Side-chain swaps in a nanobody against an Actinomycetes protein

The starting design is a 122-residue nanobody, modelled with its CDR3 loop lying across an unannotated protein from an Actinomycetes bacterium. All structures and binding outcomes here come from computation, not from measurement.

Target sequence: MEPLRWALMEASSLNIHQVSFTSSLANTAIDAAERELHVRYGPFAELPGLEASTFEPPTGVFLVATNSLGVVGGVGVRGITPHIGEVKRLWVHDEARRQGVASSLMSAVEEASCDLGFSMLVLETGPLQPEAVSLYHSLGFDQVDELPVSVSTHHEAIRFTKQIRA

Starting nanobody: QVQLQESGGGLVQAGGSLRLSCAASGNIFNIVGMGWYRQAPGKERELVAGIKSSGTTVYADSVKGRFTISRDNAKNTVYLQMNSLKPEDTAVYYCAVLIDFGDVDLDLSLYWGQGTQVTVSS

Modelled complex:
Amino acid sequence: MEPLRWALMEASSLNIHQVSFTSSLANTAIDAAERELHVRYGPFAELPGLEASTFEPPTGVFLVATNSLGVVGGVGVRGITPHIGEVKRLWVHDEARRQGVASSLMSAVEEASCDLGFSMLVLETGPLQPEAVSLYHSLGFDQVDELPVSVSTHHEAIRFTKQIRA
Amino acid sequence: QVQLQESGGGLVQAGGSLRLSCAASGNIFNIVGMGWYRQAPGKERELVAGIKSSGTTVYADSVKGRFTISRDNAKNTVYLQMNSLKPEDTAVYYCAVLIDFGDVDLDLSLYWGQGTQVTVSS
């Protein structure tokens, strides 16, 4: 390990925590994400209501990423069937973008999903999000016309799947 | 595609009332917020009122007590009842609709109406 690499890892190392969705760390991440939504879309923007229990073991998980500056992102997965998990709530703080945080969160949630017994991940994103689409392709997700399970009926949603165990 | 149809603008005397409406159609499943913005000549577009899917409302300070936002979920329509209108309310009013296409990455899709003129004469 190079001395400079050690110093960079110490100063800016990324830590990913599995947390309860109702924990203080998760609330910090959710509050930060909501503030960014309000800046982008106005104060009547809100996160869609999701049951906190959907992101708890054994049927789900929620992850929060931190670095030396604090909370920098989050992501969750919820079980749709015993073998299929849906990725939800991927968020990376504006000031931490382009530092691999999204990729790290997605890799971590994939590992956690395998541990929960999922063999496939699914997700949906909006049609106006080209960077997100590129990210999911780079992470090995395949774009599909329809998901193997019904999670949404949005005609214009862009849908992805990934097999995570052979 | 999402389409927004605005109506209800026009010319009104100070102290009068108008009711704006905005009907959303097309691929409009899971509207998470609807609202009204306005833009007066030489000014930036500003929020007037918004209503979340939860029913929670937000108002600009300058319109509190005079304007009421409401929505009819069966018709995917948002209304702005504007009472006790003042000349400073003169602006183009824009409908705004937020749609969630799955929220994997917390990005919403924001759609705008074409705008409807409200003119309040003194």
């Amino acid at each position: 390990m190079e001395p400079l690499r050690w110093a960079l890892m110490e100063a800016s190392s990324l830590n990913i925590h599995q947390v309860s969705f109702t924990s203080s760390l998760a609330n910090t991440a959710i509050d930060a994400a909501e503030r960014e939504l309000h800046v982008r879309y106005g104060p009547f923007a809100e996160l869609p209501g999701l049951e906190a229990s959907t992101f708890e073991p054994p049927t789900g998980v929620f992850l929060v990423a931190t670095n030396s500056l604090g909370v920098v992102g989050g992501v969750g997965v919820r079980g749709i069937t015993p073998h299929i998990g849906e990725v939800k709530r991927l968020w990376v703080h504006d000031e931490a973008r382009r530092q691999g945080v999204a990729s790290s969160l997605m890799s971590a949630v994939e590992e956690a999903s395998c541990d929960l017994g999922f063999s496939m991940l699914v997700l949906e994103t909006g049609p106006l999000q080209p960077e997100a689409v590129s990210l999911y392709h780079s992470l090995g997700f395949d774009q599909v016309d329809e998901l193997p399970v019904s999670v949404s009926t949005h005609h214009e949603a862009i849908r992805f799947t990934k097999q995570i165990r052979a | 595609q999402v389409q927004l149809q605005e109506s209800g603008g026009g010319l009104v005397q100070a102290g009068g009332s108008l009711r704006l409406s905005c009907a959303a159609s097309g691929n409009i499943f899971n509207i998470v917020g609807m609202g009204w913005y306005r833009q007066a000549p030489g000014k930036e577009r500003e929020l007037v009122a918004g209503i979340k899917s939860s029913g929670t409302t937000v108002y600009a300070d300058s319109v509190k007590g005079r304007f009421t936002i409401s929505r009819d979920n069966a018709k995917n329509t948002v209304y702005l009842q504007m009472n006790s209108l003042k000349p400073e309310d003169t602006a183009v009013y824009y409908c705004a609709v937020l749609i969630d296409f799955g929220d994997v990455d917390l990005d919403l899709s924001l759609y705008w109406g074409q705008g409807t003129q409200v003119t309040v004469s003194s």

Numbering runs sequentially along each chain, not by an antibody scheme. In CDR3, Val104 pairs its backbone with target Arg89 and Leu90, Leu106 rests against target Trp91, and Asp107 forms a salt bridge with target Arg40. The binder's Tyr37, Leu47, Leu98 and Leu108 cover a patch around target Tyr41 and Phe44. CDR1 meets target His154 and His155, while CDR2 reaches target Glu46. Each variant is built on and compared with the baseline, the best design so far.

What happens on swapping Leu110 to Arg in CDR3?

Result: Computed binding goes down sharply. Leu110 lies against target Tyr41, and with arginine the model finds no reliable placement for the nanobody. Losing a nonpolar contact may be costly in this particular CDR3 sequence.

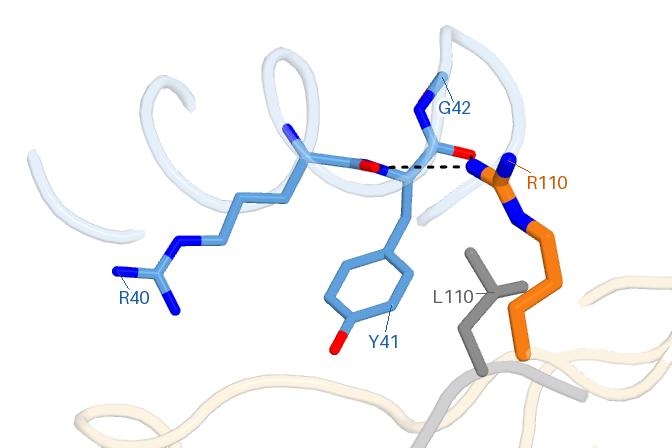
Leu110 to Arg beside target Arg40 and Tyr41, with the old side chain gray, the new one orange and target residues blue. Dashes in these pictures mark polar contacts in a single prediction; the description keeps to bonds found in a majority of the models.

How does a variant fare with Asn30 to Glu and Gly33 to Leu in CDR1, plus Phe101 to Tyr in CDR3?

Result: It underperforms badly in silico. In the baseline, Asn30 grazes target His154, Gly33 grazes target Phe44, and Phe101 sits against the target's Gly126, Pro127, His154 and Glu156. The variant has no dependable structure, and no single swap can be blamed.

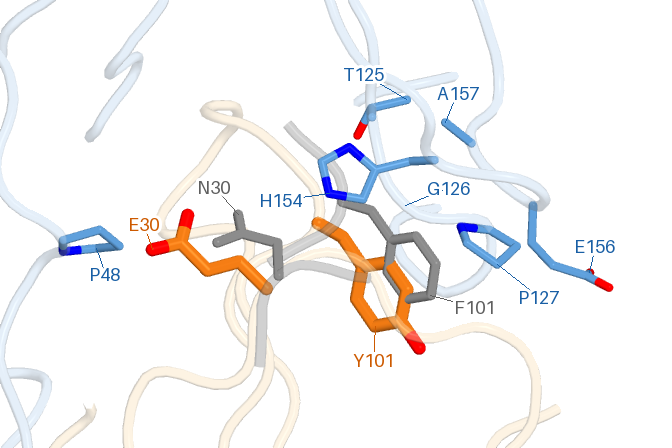
Phe101 to Tyr and Asn30 to Glu, with target Pro127, His154 and Glu156.

What about Ser53 to Asp in CDR2 with Leu110 to Trp in CDR3?

Result: The pair is predicted to be strongly deleterious. Ser53 hydrogen-bonds to target Glu46, which might repel an aspartate, and tryptophan might crowd target Tyr41 where leucine fits. Both ideas are guesses, since the new complex is uncertain.

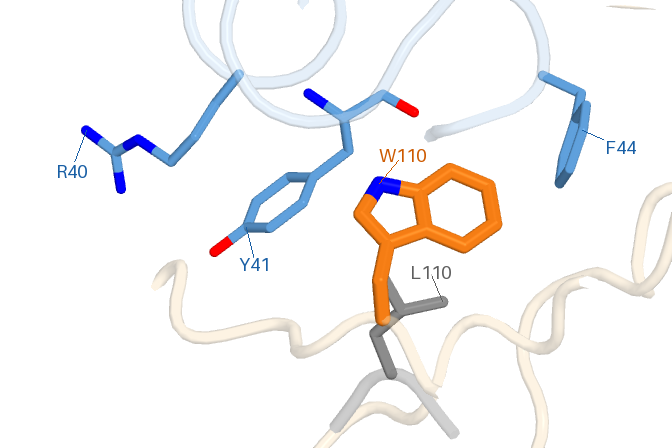
Leu110 to Trp near target Arg40, Tyr41 and Phe44.

What does Gly33 to Pro do in CDR1?

Result: The modelled interaction gets much weaker. Glycine only brushes target Phe44, yet proline leaves no convincing binding mode. The position may need glycine's small size or backbone freedom.

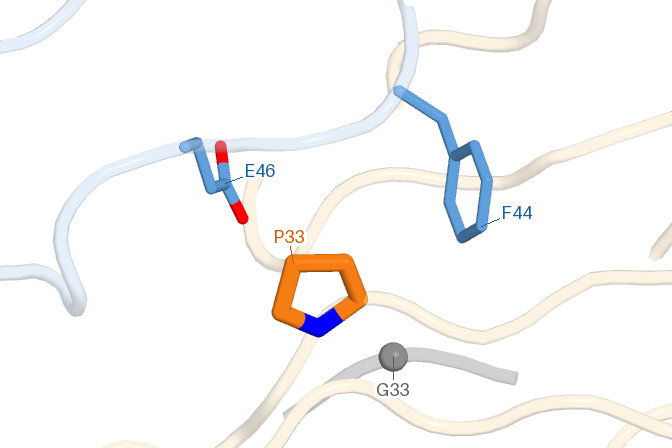
Gly33 to Pro near target Phe44 and Glu46.

How does CDR1 respond to swapping Asn27 to Leu?

Result: The variant is predicted to bind far more weakly. Asn27 leans on target His155, while leucine's contacts cannot be assigned with confidence. A polar amide may suit this polar target loop better.

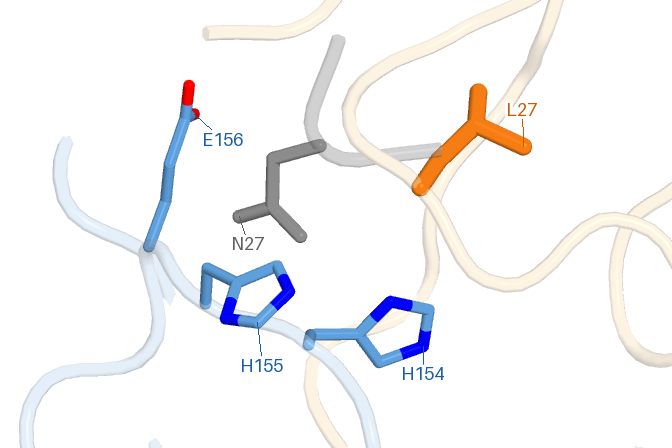
Asn27 to Leu beside target His154, His155 and Glu156.

What follows from Asp105 to Leu and Ser109 to Tyr, both in CDR3?

Result: Computed binding goes down steeply. Leucine cannot reproduce the side-chain hydrogen bond from Asp105 to target Tyr136, and tyrosine adds bulk where Ser109 skims target Pro127 and Leu128. Either could matter, and the variant's placement is too doubtful to say which.

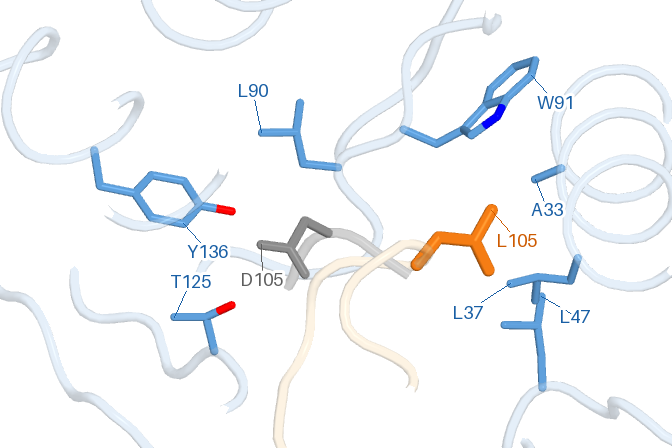
Asp105 to Leu, with target Leu90, Thr125 and Tyr136.

What if CDR3 has Asp100 swapped to Glu?

Result: This is predicted to be neutral, so the baseline stays. Both acids touch target Pro48. Backbone hydrogen bonds from position 100 to target His154 and from Gly102 to target Lys88 disappear, and Asp103 nears the like-charged target Glu86. A new contact between Leu106 and target Ala33 may partly compensate.

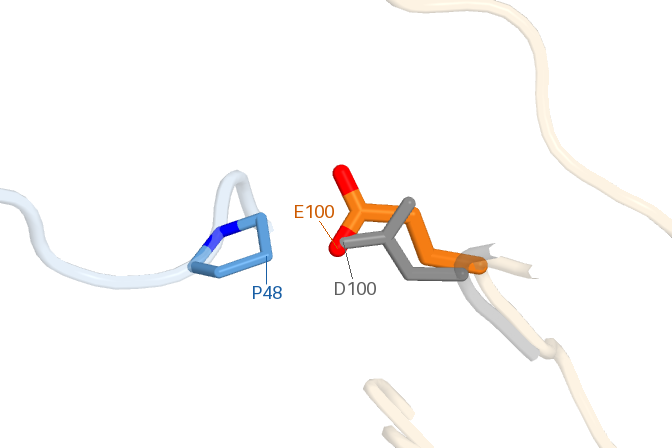
Asp100 to Glu beside target Pro48.

How do Met34 to Val in CDR1 and Gly50 to Met in CDR2 perform together?

Result: They underperform in silico. Position 34 stays at the margin of target Phe44, while Met50 gains contact with target Pro43 and Phe44. However, the binder's Val58, Leu98 and Leu108 lose their hold on target Pro43, Ala45 and Leu37, respectively. The added bulk may displace existing packing, though the swaps are not tested separately.

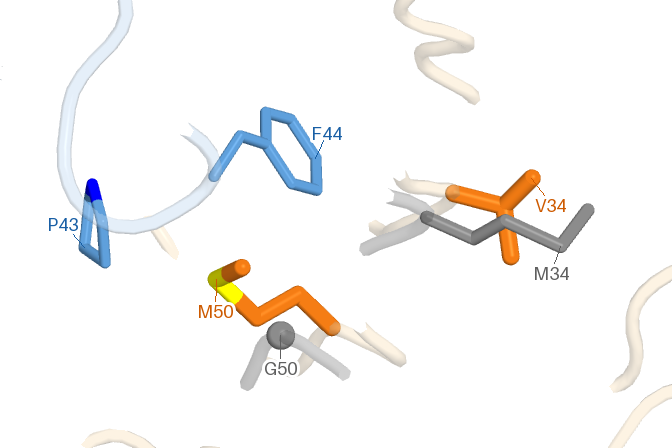
Gly50 to Met and Met34 to Val, with target Pro43 and Phe44.

What comes of Val32 to Ile and Gly33 to Ala in CDR1, with Asp103 to Asn in CDR3?

Result: The modelled interaction gets weaker. The original residues make only glancing contacts, and the variant gives no trustworthy complex to explain the loss. Every variant replacing Gly33 has lost ground, although only proline is tried alone.

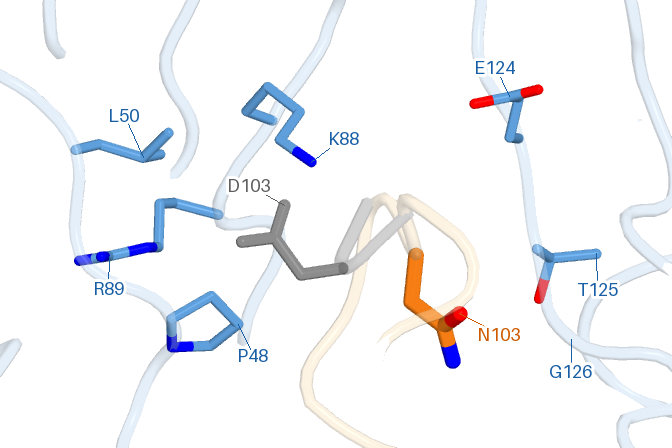
Asp103 to Asn near target Lys88, Arg89 and Glu124.

What is the effect of Ser53 to Asn in CDR2?

Result: Computed binding holds roughly level, and the starting design remains the baseline. Position 53 still hydrogen-bonds to target Glu46, now through its backbone, as does the neighbouring Ser54. The Asn27 backbone also bonds to target His154. These gains seem offset as Asp100 leaves target Pro48 and Leu110 leaves target Tyr41.

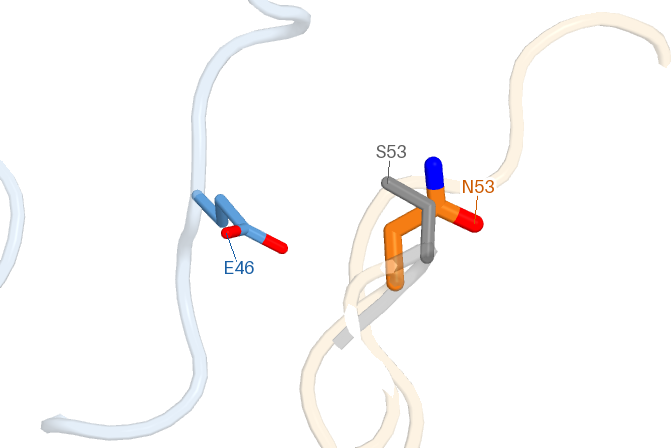
Ser53 to Asn beside target Glu46.

What happens with Asn30 to Glu in CDR1, Ser54 to Thr in CDR2 and Val104 to Thr in CDR3?

Result: This variant is predicted to bind more tightly and becomes the baseline. Threonine resembles valine in shape and keeps its packing against target Val87, Leu123 and Tyr136. Its hydroxyl adds a hydrogen bond to the backbone of target Val87, and its own backbone now also pairs with target Glu124.

Nearby, Asp103 gains a hydrogen bond to target Thr125 and Asp107 gains one to target Tyr41, while Asp105 loses its side-chain bond to target Tyr136 and Leu108 slips off target Leu37. Glu30 and Thr54 have little contact with the target, so Thr104 is a plausible contributor, but the gain belongs to the swaps as a set.

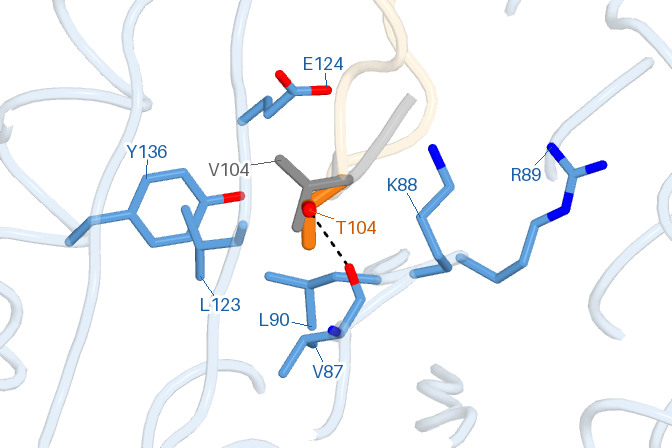
Val104 to Thr among target Val87, Leu123, Glu124 and Tyr136.

On this baseline, what does Asp105 to Glu do in CDR3?

Result: Computed binding goes up, and the swap is kept. Asp105 bonds to target Tyr136 only through its backbone. Glutamate hydrogen-bonds to target Thr125 and Tyr136 and nestles against target Ala132 and Tyr136, while Asp103 gives up its bond to that threonine. The extra methylene probably supplies the reach the acid needs.

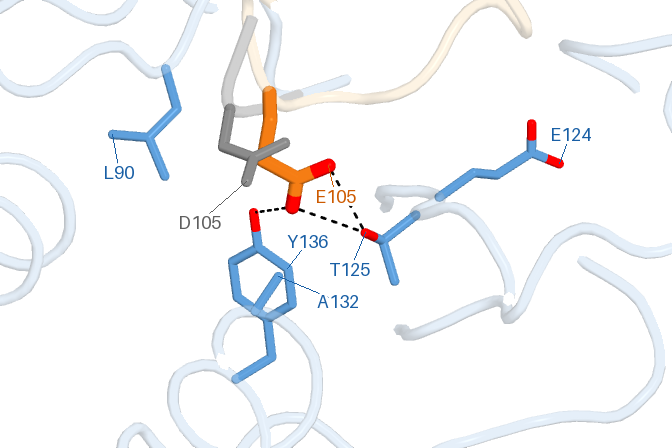
Asp105 to Glu, with target Thr125, Ala132 and Tyr136.

How does CDR3 take Phe101 to Gln together with Leu110 to Arg?

Result: The pair is predicted to be beneficial, and both swaps join the baseline. Gln101 touches target His154 as phenylalanine does. Arg110 retains leucine's contact with target Tyr41 and adds a hydrogen bond to the backbone of target Arg40. Because the same arginine does very poorly in the starting design, its effect appears to depend on Gln101, the swaps already adopted, or both.

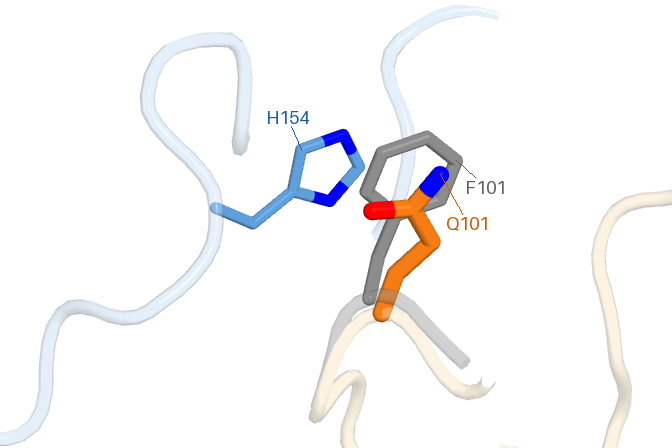
Phe101 to Gln beside target His154.

What does Asp103 to Asn do by itself in CDR3?

Result: The modelled interaction is about as strong, and the swap is not adopted. In this baseline, Asp103 hydrogen-bonds to target His154 and the backbone of target Gly126. Asparagine loses those bonds but stays against target Thr125, and the binder's Gln1 backbone gains a bond to target Glu156. The charge at 103 seems dispensable here.

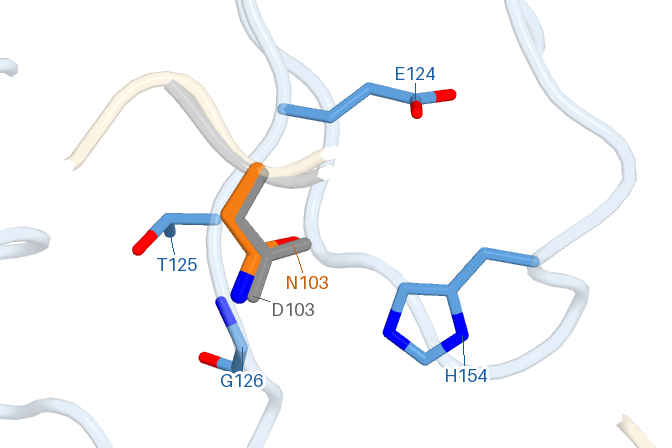
Asp103 to Asn, with target Thr125, Gly126 and His154.

What does Val32 to Ile do by itself in CDR1?

Result: It is predicted to be neutral, and valine stays. Either side chain lies against target Glu46 and Pro48, and a new backbone hydrogen bond from Gln101 to target His154 brings no clear gain. With Ile32 and Asn103 each neutral, suspicion for their earlier variant falls on Ala33, although the baseline has since changed.

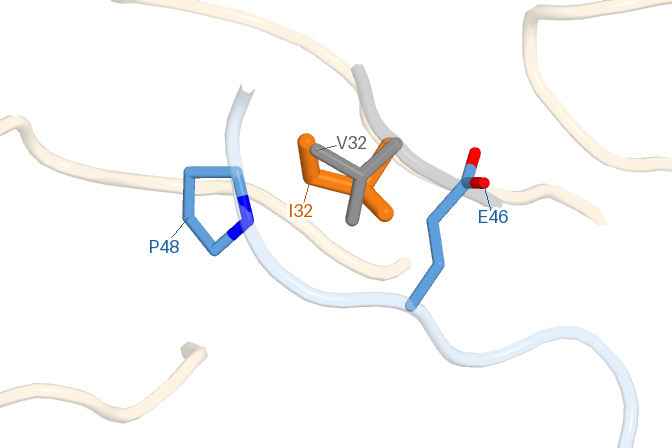
Val32 to Ile beside target Glu46 and Pro48.

The best design overall carries Asn30 to Glu, Ser54 to Thr, Phe101 to Gln, Val104 to Thr, Asp105 to Glu and Leu110 to Arg. It far outperforms the start in silico, and its interface is predicted with confidence.

Final nanobody: QVQLQESGGGLVQAGGSLRLSCAASGNIFEIVGMGWYRQAPGKERELVAGIKSTGTTVYADSVKGRFTISRDNAKNTVYLQMNSLKPEDTAVYYCAVLIDQGDTELDLSRYWGQGTQVTVSS

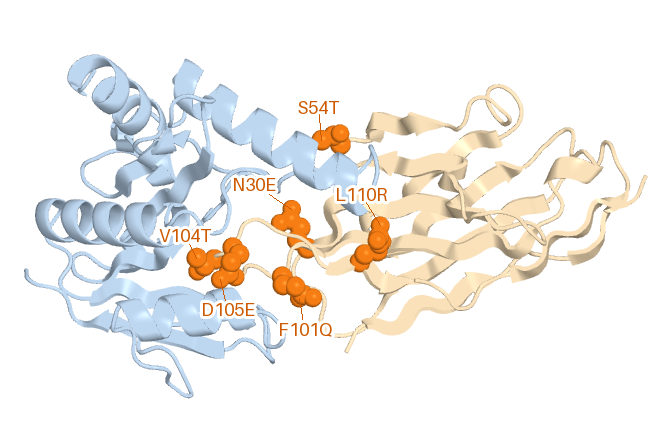
The whole final complex, with the target pale blue, the binder pale orange and side chains that differ from the start as orange spheres.

The predictions favor a CDR3 that pairs its backbone with target Arg89, Leu90 and Glu124. Within that loop they favor a small, branched, hydroxyl-bearing residue at 104 and, with the cleanest evidence, an acid at 105 long enough to reach target Thr125 and Tyr136. The best design keeps nonpolar leucines at 98, 106 and 108, an acid at 107 facing target Arg40, and framework Tyr37 and Leu47 against target Phe44, though none of these is varied. Arginine at 110 is supported only alongside Gln101 and the other adopted swaps.

Conservative swaps at binder positions 32, 53, 100 and 103 make little computed difference. The predictions argue against replacing Gly33 or putting leucine at 27 and, less certainly, against bulk at 50 or a nonpolar side chain at 105.